Scientist: The target is a DUF4065 domain-containing protein from a Euryarchaeota archaeon, and the binder is a 91-residue minibinder.

Target: MPANPAIPTKHGSMSLEQLAEMQPGMARLMVEYSERFWILYYAAKAGNWPLAKYEHSEMMKLGQIVPIVRPKYADGMAEFEATHMEPLLAAITANDWPAFEHAYHEAIAGSDAMHDKFAKSFIRFRLPPEAPPWIEFDPNPRPRR

Starting design: MTKAELKAFVEKEGKEIKQRYLKNPGSSNPLSGVIQATVKAPEGLTIQLRGHDIKESNLYIVKARVSPDDADSDSFDDQFLSVKIPRRDLQ

The two are predicted to dock like this:
Amino acid sequence: MPANPAIPTKHGSMSLEQLAEMQPGMARLMVEYSERFWILYYAAKAGNWPLAKYEHSEMMKLGQIVPIVRPKYADGMAEFEATHMEPLLAAITANDWPAFEHAYHEAIAGSDAMHDKFAKSFIRFRLPPEAPPWIEFDPNPRPRR
Amino acid sequence: MTKAELKAFVEKEGKEIKQRYLKNPGSSNPLSGVIQATVKAPEGLTIQLRGHDIKESNLYIVKARVSPDDADSDSFDDQFLSVKIPRRDLQ
Repeated sequence: MPANPAIPTKHGSMSLEQLAEMQPGMARLMVEYSERFWILYYAAKAGNWPLAKYEHSEMMKLGQIVPIVRPKYADGMAEFEATHMEPLLAAITANDWPAFEHAYHEAIAGSDAMHDKFAKSFIRFRLPPEAPPWIEFDPNPRPRR
Repeated sequence: MTKAELKAFVEKEGKEIKQRYLKNPGSSNPLSGVIQATVKAPEGLTIQLRGHDIKESNLYIVKARVSPDDADSDSFDDQFLSVKIPRRDLQ
């Protein structure tokens, strides 16, 4: 390989080896993924379809990182996305709550199957009964005073 | 483009990037089973393609992220879609 270039950052510089070490593993990616999946449900339930689209998009961007940093999970993630995330997007685009709700619970079952496939059956996503309290889900929020 | 037209375009391009990868395996990406390219599509669209050749499922899955050419950094209008191709149908 060529000489290891110093890559500038706001607080100094990094080598390629340092950057490689900083890349997230699957567990860290799934913390953000699961939180966005939680927000996604309540965004759609509230009819805040722009928020649902945003959260779906951010989840898909996280999925694009998986084959780079965790190739072991790349195929499973691609199958999960094609099977479960695509119908969710279709429902969001159509503003179709019944289709979204059906696809959402199918995606939970698909997640269980993926965790079983990779010997992680001790991990199960469960939809919390309440929306995250720090997010306004009303698509027509009242102005702050 | 209609969704059907877009899926047909993605299928065609996904097969082409796989064939290019097979002809030049010495340029292989370290990502297992992932073949990728960025292509221009009709009507001012750019598509990021990834092919996942999944022997276990007997599928070649082409994943696409479709963006308008003029999208700014704050846009979330990207469309994500996929095409599932049985591996025996590849040529």

How does the binder sit?

Colleague: All structures and outcomes here are model predictions, and experiments might show something different. The binder lays three strands across the target's helices. Its His52, Ile54 and Ile61 cover the stretch from Ala74 to Glu79, its Phe80 rests on Ser57 and Met60, and its Phe76 lies against Lys53 and Tyr54. Binder Lys7, Glu56 and Lys63 form salt bridges with target Glu86, Lys117 and Glu81, respectively. Each round is compared with the template, the best design so far.

Scientist: Does H52F tighten or loosen binding?

Colleague: Loosens it, by the look of the prediction. On the binder's second strand, His52 packs against target Ala74 and Ala78. Phenylalanine might seem suited to two alanines, yet this variant has no reliable pose, and the contacts don't say why. The starting design remains the template.

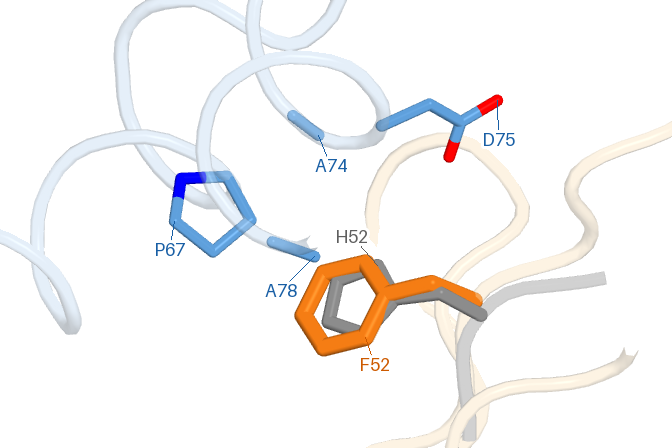
H52F near target Pro67, Ala74, Asp75 and Ala78, with the old side chain gray, the new one orange and target residues blue. The close-ups each come from a single predicted structure, whose polar contacts are dashed; some don't hold up in repeat predictions, and the text doesn't count them.

Scientist: Imagine the template with only S82R. How would affinity compare?

Colleague: Lower, as modelled. Ser82, on the binder's fourth strand, sits against target Ala82 and hydrogen-bonds to Glu86 through both backbone and side chain. With arginine, the binder finds no convincing placement. The nearby acids could welcome its charge, but the space is probably too tight.

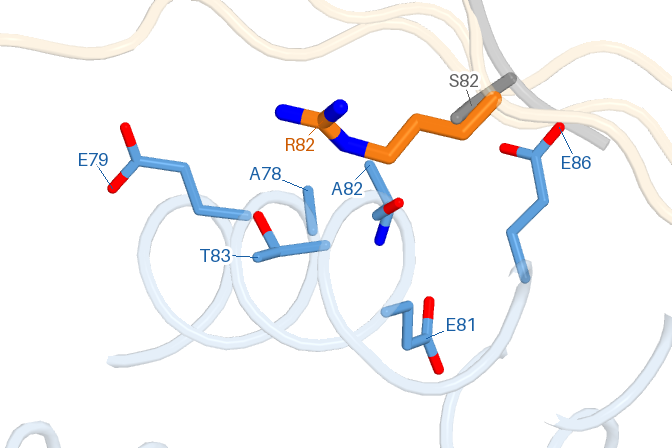
S82R laid onto the earlier pose, near target Glu79, Ala82 and Glu86.

Scientist: Would you label Q48L beneficial, detrimental or neutral?

Colleague: Predicted neutral, so the template stays. Gln48, on the second strand, hydrogen-bonds to target Gln64, which leucine only grazes. Binder Asp78 also loses a backbone hydrogen bond to target Lys53. Neither bond seems essential.

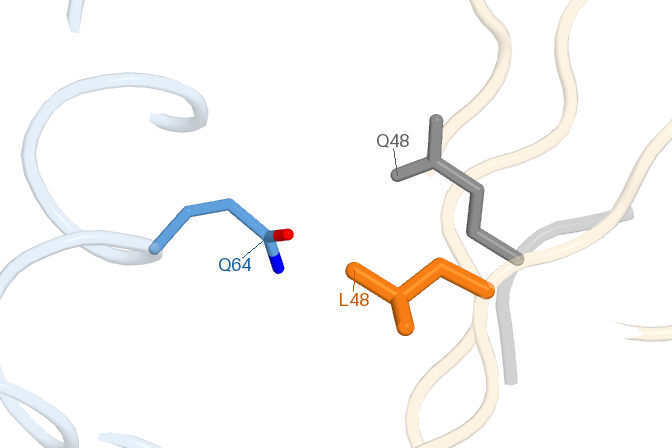
Q48L beside target Gln64.

Scientist: What's the likely effect of V34I+F76D?

Colleague: A predicted gain, and this becomes the template. Both substitutions are in loops. Val34 hardly reaches target Pro67, whereas the longer isoleucine packs against it. Asp76 gives up phenylalanine's contacts with target Lys53 and Tyr54 and forms a salt bridge with Lys61, though it sits near the like-charged Glu58.

Elsewhere, binder Ile61 gains packing on target Ala78 and Ala82, and binder Phe80 on target Lys61, while the Gln48 hydrogen bond and some other packing disappear. Since the substitutions arrive together, neither can take the credit alone.

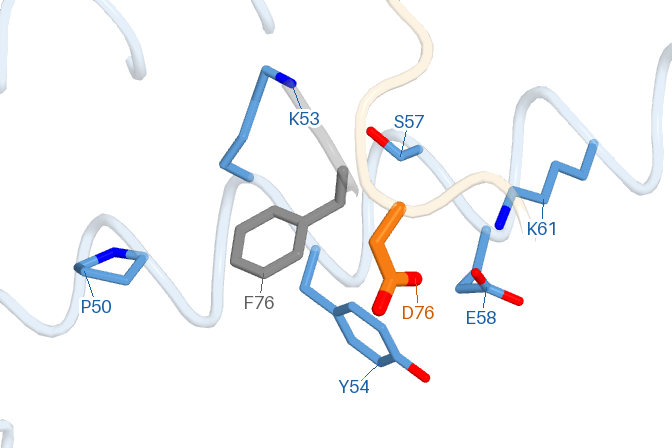
F76D near target Lys53, Tyr54, Glu58 and Lys61.

Scientist: Is the interaction likely to be reinforced by L81Y?

Colleague: No, it's predicted to stay much as it is, and the template stands. At this fourth-strand position, leucine and tyrosine both just brush target Glu86. Binder Leu31 picks up packing on target Ile68, while the binder's Asp76 loses its salt bridge.

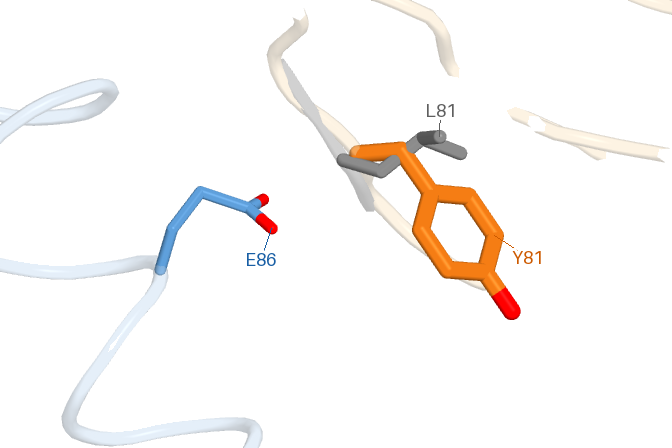
L81Y near target Glu86.

Scientist: And with L81K, is binding tighter or looser?

Colleague: Far looser, the prediction suggests, with no dependable pose. Leu81 has so little contact with the target that its role may lie in the binder's own packing. A bulky ring like tyrosine could fill that role, where a charged lysine could not.

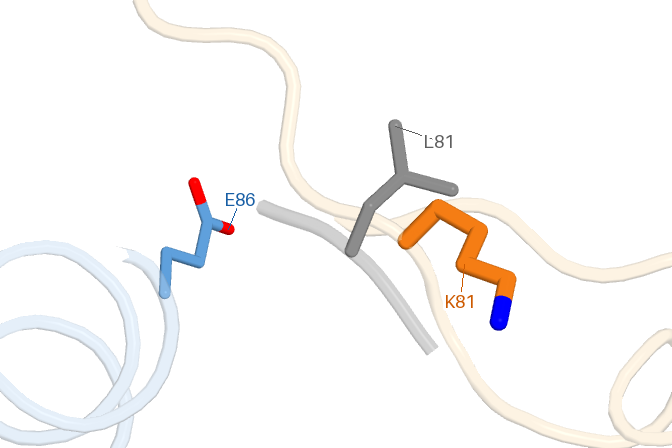
L81K near target Glu86.

Scientist: Suppose the only difference is R50I. How does affinity compare?

Colleague: Roughly unchanged in the model, so it isn't kept. Arg50, on the second strand, hydrogen-bonds to the backbone of target Gln64. Isoleucine cannot do that and only skims Pro67. The salt bridge from binder Asp76 goes too, so both links appear dispensable.

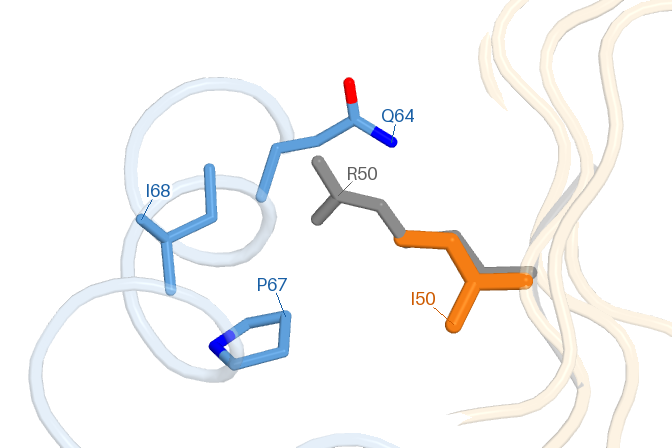
R50I near target Gln64, Pro67 and Ile68.

Scientist: Which label fits I54K?

Colleague: Strongly detrimental, by prediction. Ile54, on the second strand, packs against target Asp75. A lysine beside an aspartate sounds attractive, but no credible pose emerges. A branched, nonpolar side chain may support the strand and cover the helix in a way that flexible lysine cannot.

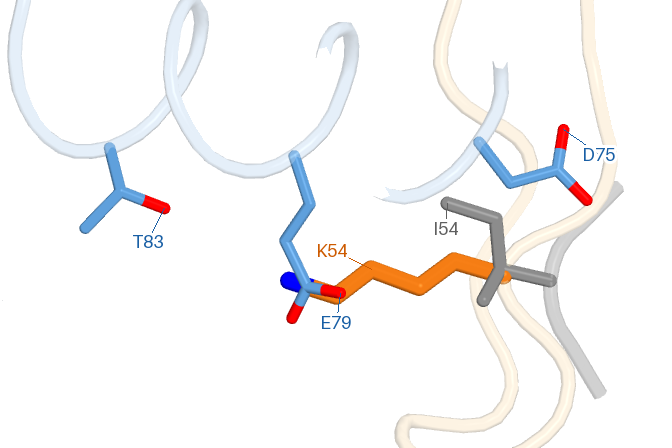
I54K laid onto the earlier pose, near target Asp75, Glu79 and Thr83.

Scientist: What should we expect from F80N?

Colleague: A large predicted loss. Phe80, on the fourth strand, lies across target Met60, Lys61 and Gln64, whose long side chains offer plenty of carbon surface. With asparagine, the pose becomes uncertain, presumably because a small polar group cannot replace that broad contact.

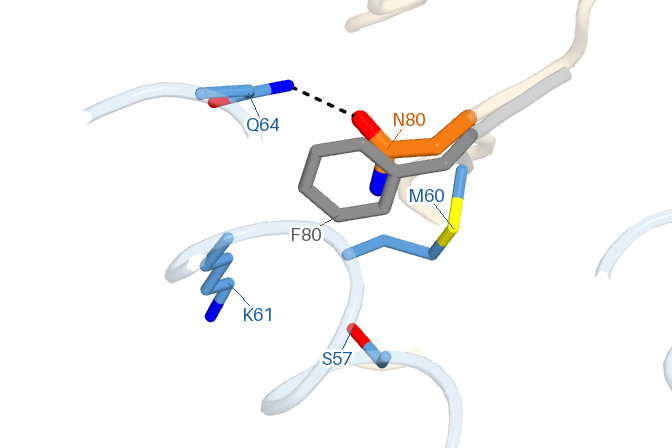
F80N near target Ser57, Met60, Lys61 and Gln64.

Scientist: Does R50Q reinforce the interaction?

Colleague: Yes, it's predicted to, and it becomes the template. Glutamine drops arginine's hydrogen bond to the backbone of target Gln64 and makes only glancing contact with Gln64 and Pro67, so the contacts don't explain the gain. Removing the charge is unlikely to be the whole story, because isoleucine does that without helping.

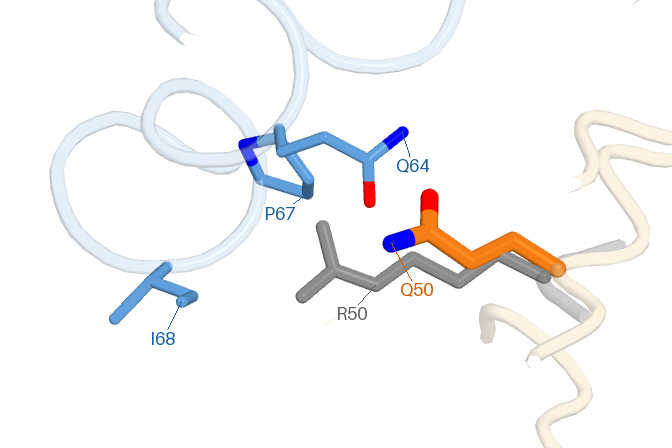
R50Q near target Gln64, Pro67 and Ile68.

Scientist: With K3Y, is binding tightened or loosened?

Colleague: Tightened, going by the model, and it is carried forward. Lys3, on the binder's first helix, scarcely touches target Leu89. Tyrosine packs against Glu86, Leu89, Ala90 and Thr93 and hydrogen-bonds to Glu86. A ring with a polar tip seems well matched to a mostly nonpolar patch edged by an acid. Binder Lys7 and Phe80 also gain some packing, while binder Ile61 and Ser82 lose some.

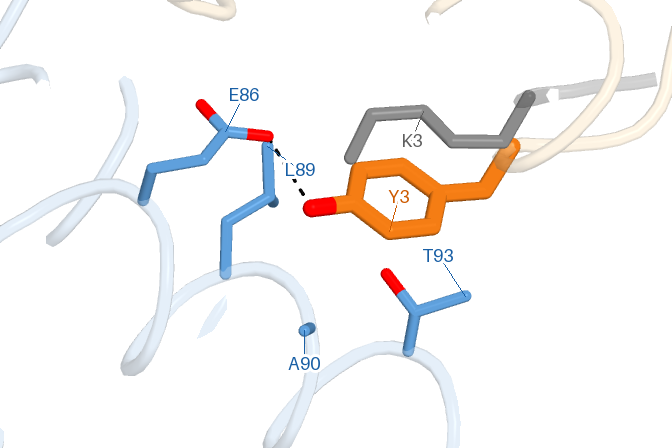
K3Y near target Glu86, Leu89, Ala90 and Thr93.

Scientist: Picture this template with only H52F changed. How would affinity compare?

Colleague: Higher, as computed, making this the new template. Here His52 packs on target Ala74 and Ala78 and hydrogen-bonds to Asp75. Phenylalanine gives up that bond but reaches Pro67 as well, covering three nonpolar residues. Binder Lys63 also shifts its backbone partner from target Gly63 to Met60 and packs on Glu81.

The same substitution is unfavorable in the starting design. The intervening substitutions may let the ring settle differently, though we can't tell which of them matters.

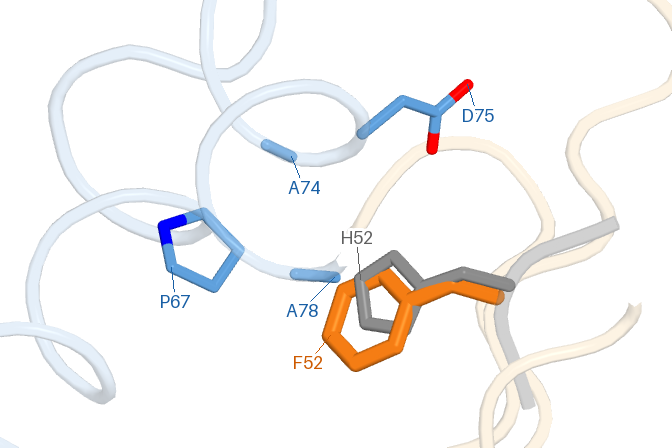
H52F near target Pro67, Ala74, Asp75 and Ala78.

Scientist: Is Y3E beneficial, detrimental or neutral?

Colleague: Predicted to be severely detrimental. The binder loses tyrosine's packing on target Leu89, Ala90 and Thr93, and the hydrogen bond to Glu86 gives way to two negative charges side by side. Lost coverage and repulsion probably both contribute.

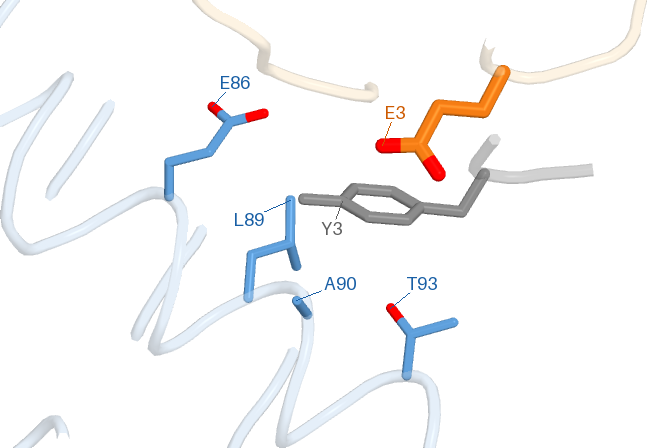
Y3E near target Glu86, Leu89, Ala90 and Thr93.

Scientist: What's the likely effect of F52G+I61K?

Colleague: A heavy loss in predicted binding, with no trustworthy pose. Phe52 covers target Pro67, Ala74 and Ala78, and Ile61, on the binder's third strand, covers Ala78, Glu79 and Ala82. Glycine removes the ring, and lysine brings a charge to the alanines. Either could be damaging, and this round can't separate them.

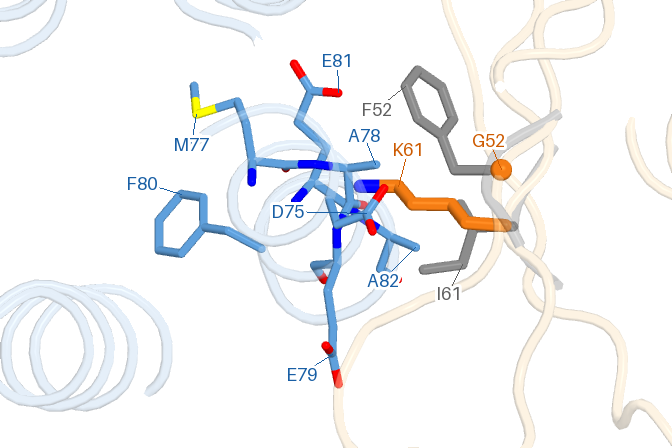
F52G+I61K laid onto the earlier pose, near target Asp75, Ala78, Glu79 and Ala82.

Scientist: Would K84E reinforce the interaction?

Colleague: No, it's predicted to undermine it badly. Lys84, on the fourth strand, packs on target Ala82 and Thr83 and hydrogen-bonds to Thr83. The glutamate variant has no clear placement. With target Glu79 and Glu86 on the same stretch of helix, repulsion is a plausible cause.

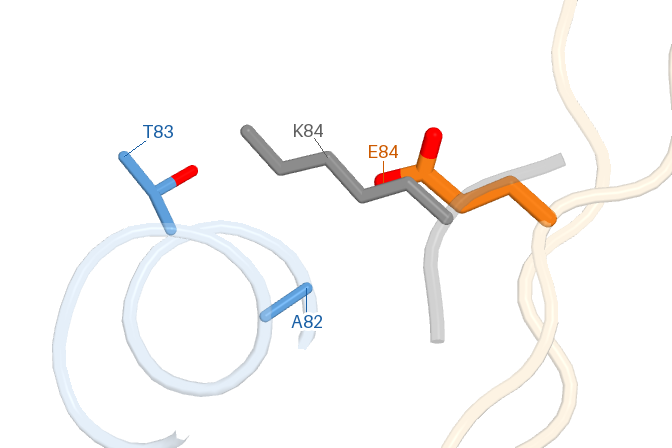
K84E beside target Ala82 and Thr83.

Scientist: Does I61R tighten or loosen binding?

Colleague: Loosens it greatly, according to the model, and again the pose is unreliable. Arginine could in principle pair with target Glu79, but the binder's isoleucine also fits against Ala78 and Ala82. That spot seems to need something compact and nonpolar, which fits the earlier paired result with lysine.

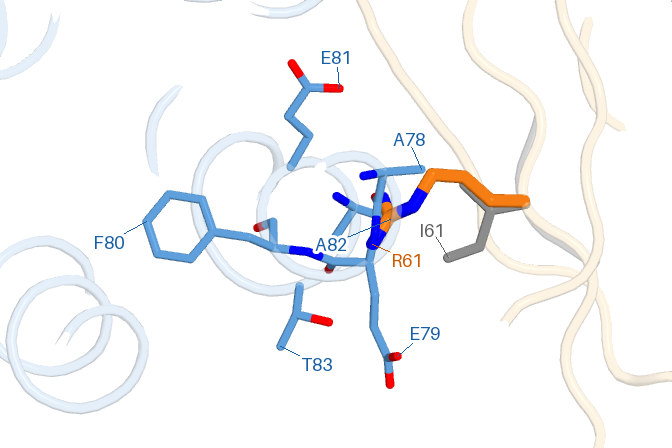
I61R laid onto the earlier pose, near target Ala78, Glu79 and Ala82.

Scientist: Take a version differing only by R65E. How does its affinity compare?

Colleague: Much lower, in the prediction. Arg65, on the third strand, hydrogen-bonds to target Gln64 but sits near the positive Lys61, so reversing its charge might look helpful. Glutamate, however, makes no salt bridge and hardly reaches Gln64. Binder Ile61, Asp78 and Lys84 each lose a contact too, suggesting that the disturbance spreads along the interface.

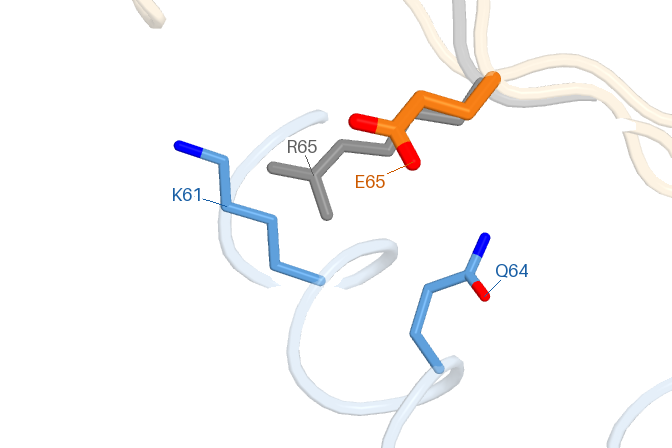
R65E near target Lys61 and Gln64.

Scientist: How would you label K63T?

Colleague: Detrimental, as predicted. Lys63, on the third strand, hydrogen-bonds to the backbone of target Met60, and both packs against Glu81 and forms a salt bridge with it. Threonine is uncharged and apparently too short for either partner. Binder Arg65 also loses its hydrogen bond to target Gln64, and the template stays.

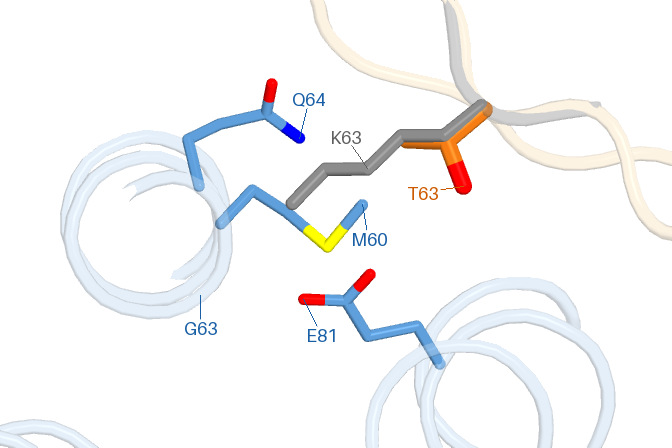
K63T near target Met60, Gly63, Gln64 and Glu81.

Scientist: Which design comes out best overall?

Colleague: The one carrying K3Y+V34I+R50Q+H52F+F76D. It is predicted to bind far better than the starting design, with a confidently modelled interface.

Final design: MTYAELKAFVEKEGKEIKQRYLKNPGSSNPLSGIIQATVKAPEGLTIQLQGFDIKESNLYIVKARVSPDDADSDSDDDQFLSVKIPRRDLQ

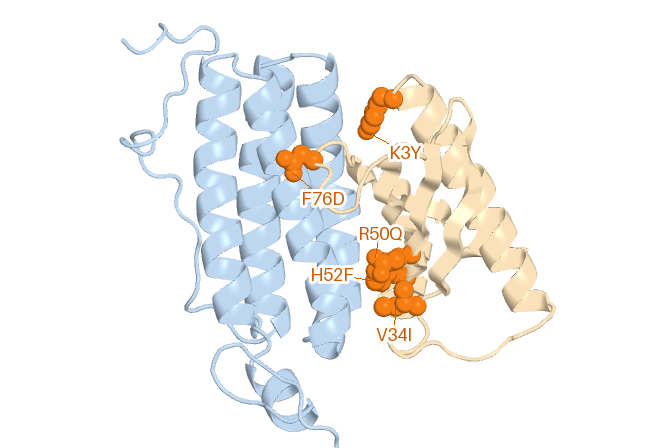
The whole final complex, with the target pale blue, the binder pale orange and the side chains that differ from the start as orange spheres.

Scientist: So what does this target want from a binder?

Colleague: The predictions favor nonpolar coverage of its helices. Binder Tyr3 covers target Leu89, Ala90 and Thr93 while hydrogen-bonding to Glu86. Binder Phe80 spans target Met60, Lys61 and Gln64. Between them, the binder's Ile54, Ile61 and Phe52 cover the surface from target Pro67 to Ala82, although Phe52 helps only in the later template.

Around that packing, they favor long, positive side chains at binder positions 63, 65 and 84, reaching target Glu81, Gln64 and Thr83, respectively, and a small serine at 82. Glutamine is preferred at binder position 50 for unclear reasons, while 48 tolerates leucine and 81 tolerates tyrosine.

They disfavor acids at binder positions 3, 65 and 84, and shorter polar replacements at 63 and 80. They also disfavor the long, positive residues tried at 54, 61, 81 and 82. Even on this acid-rich face, a nearby opposite charge seems a poor trade for a side chain that already fits.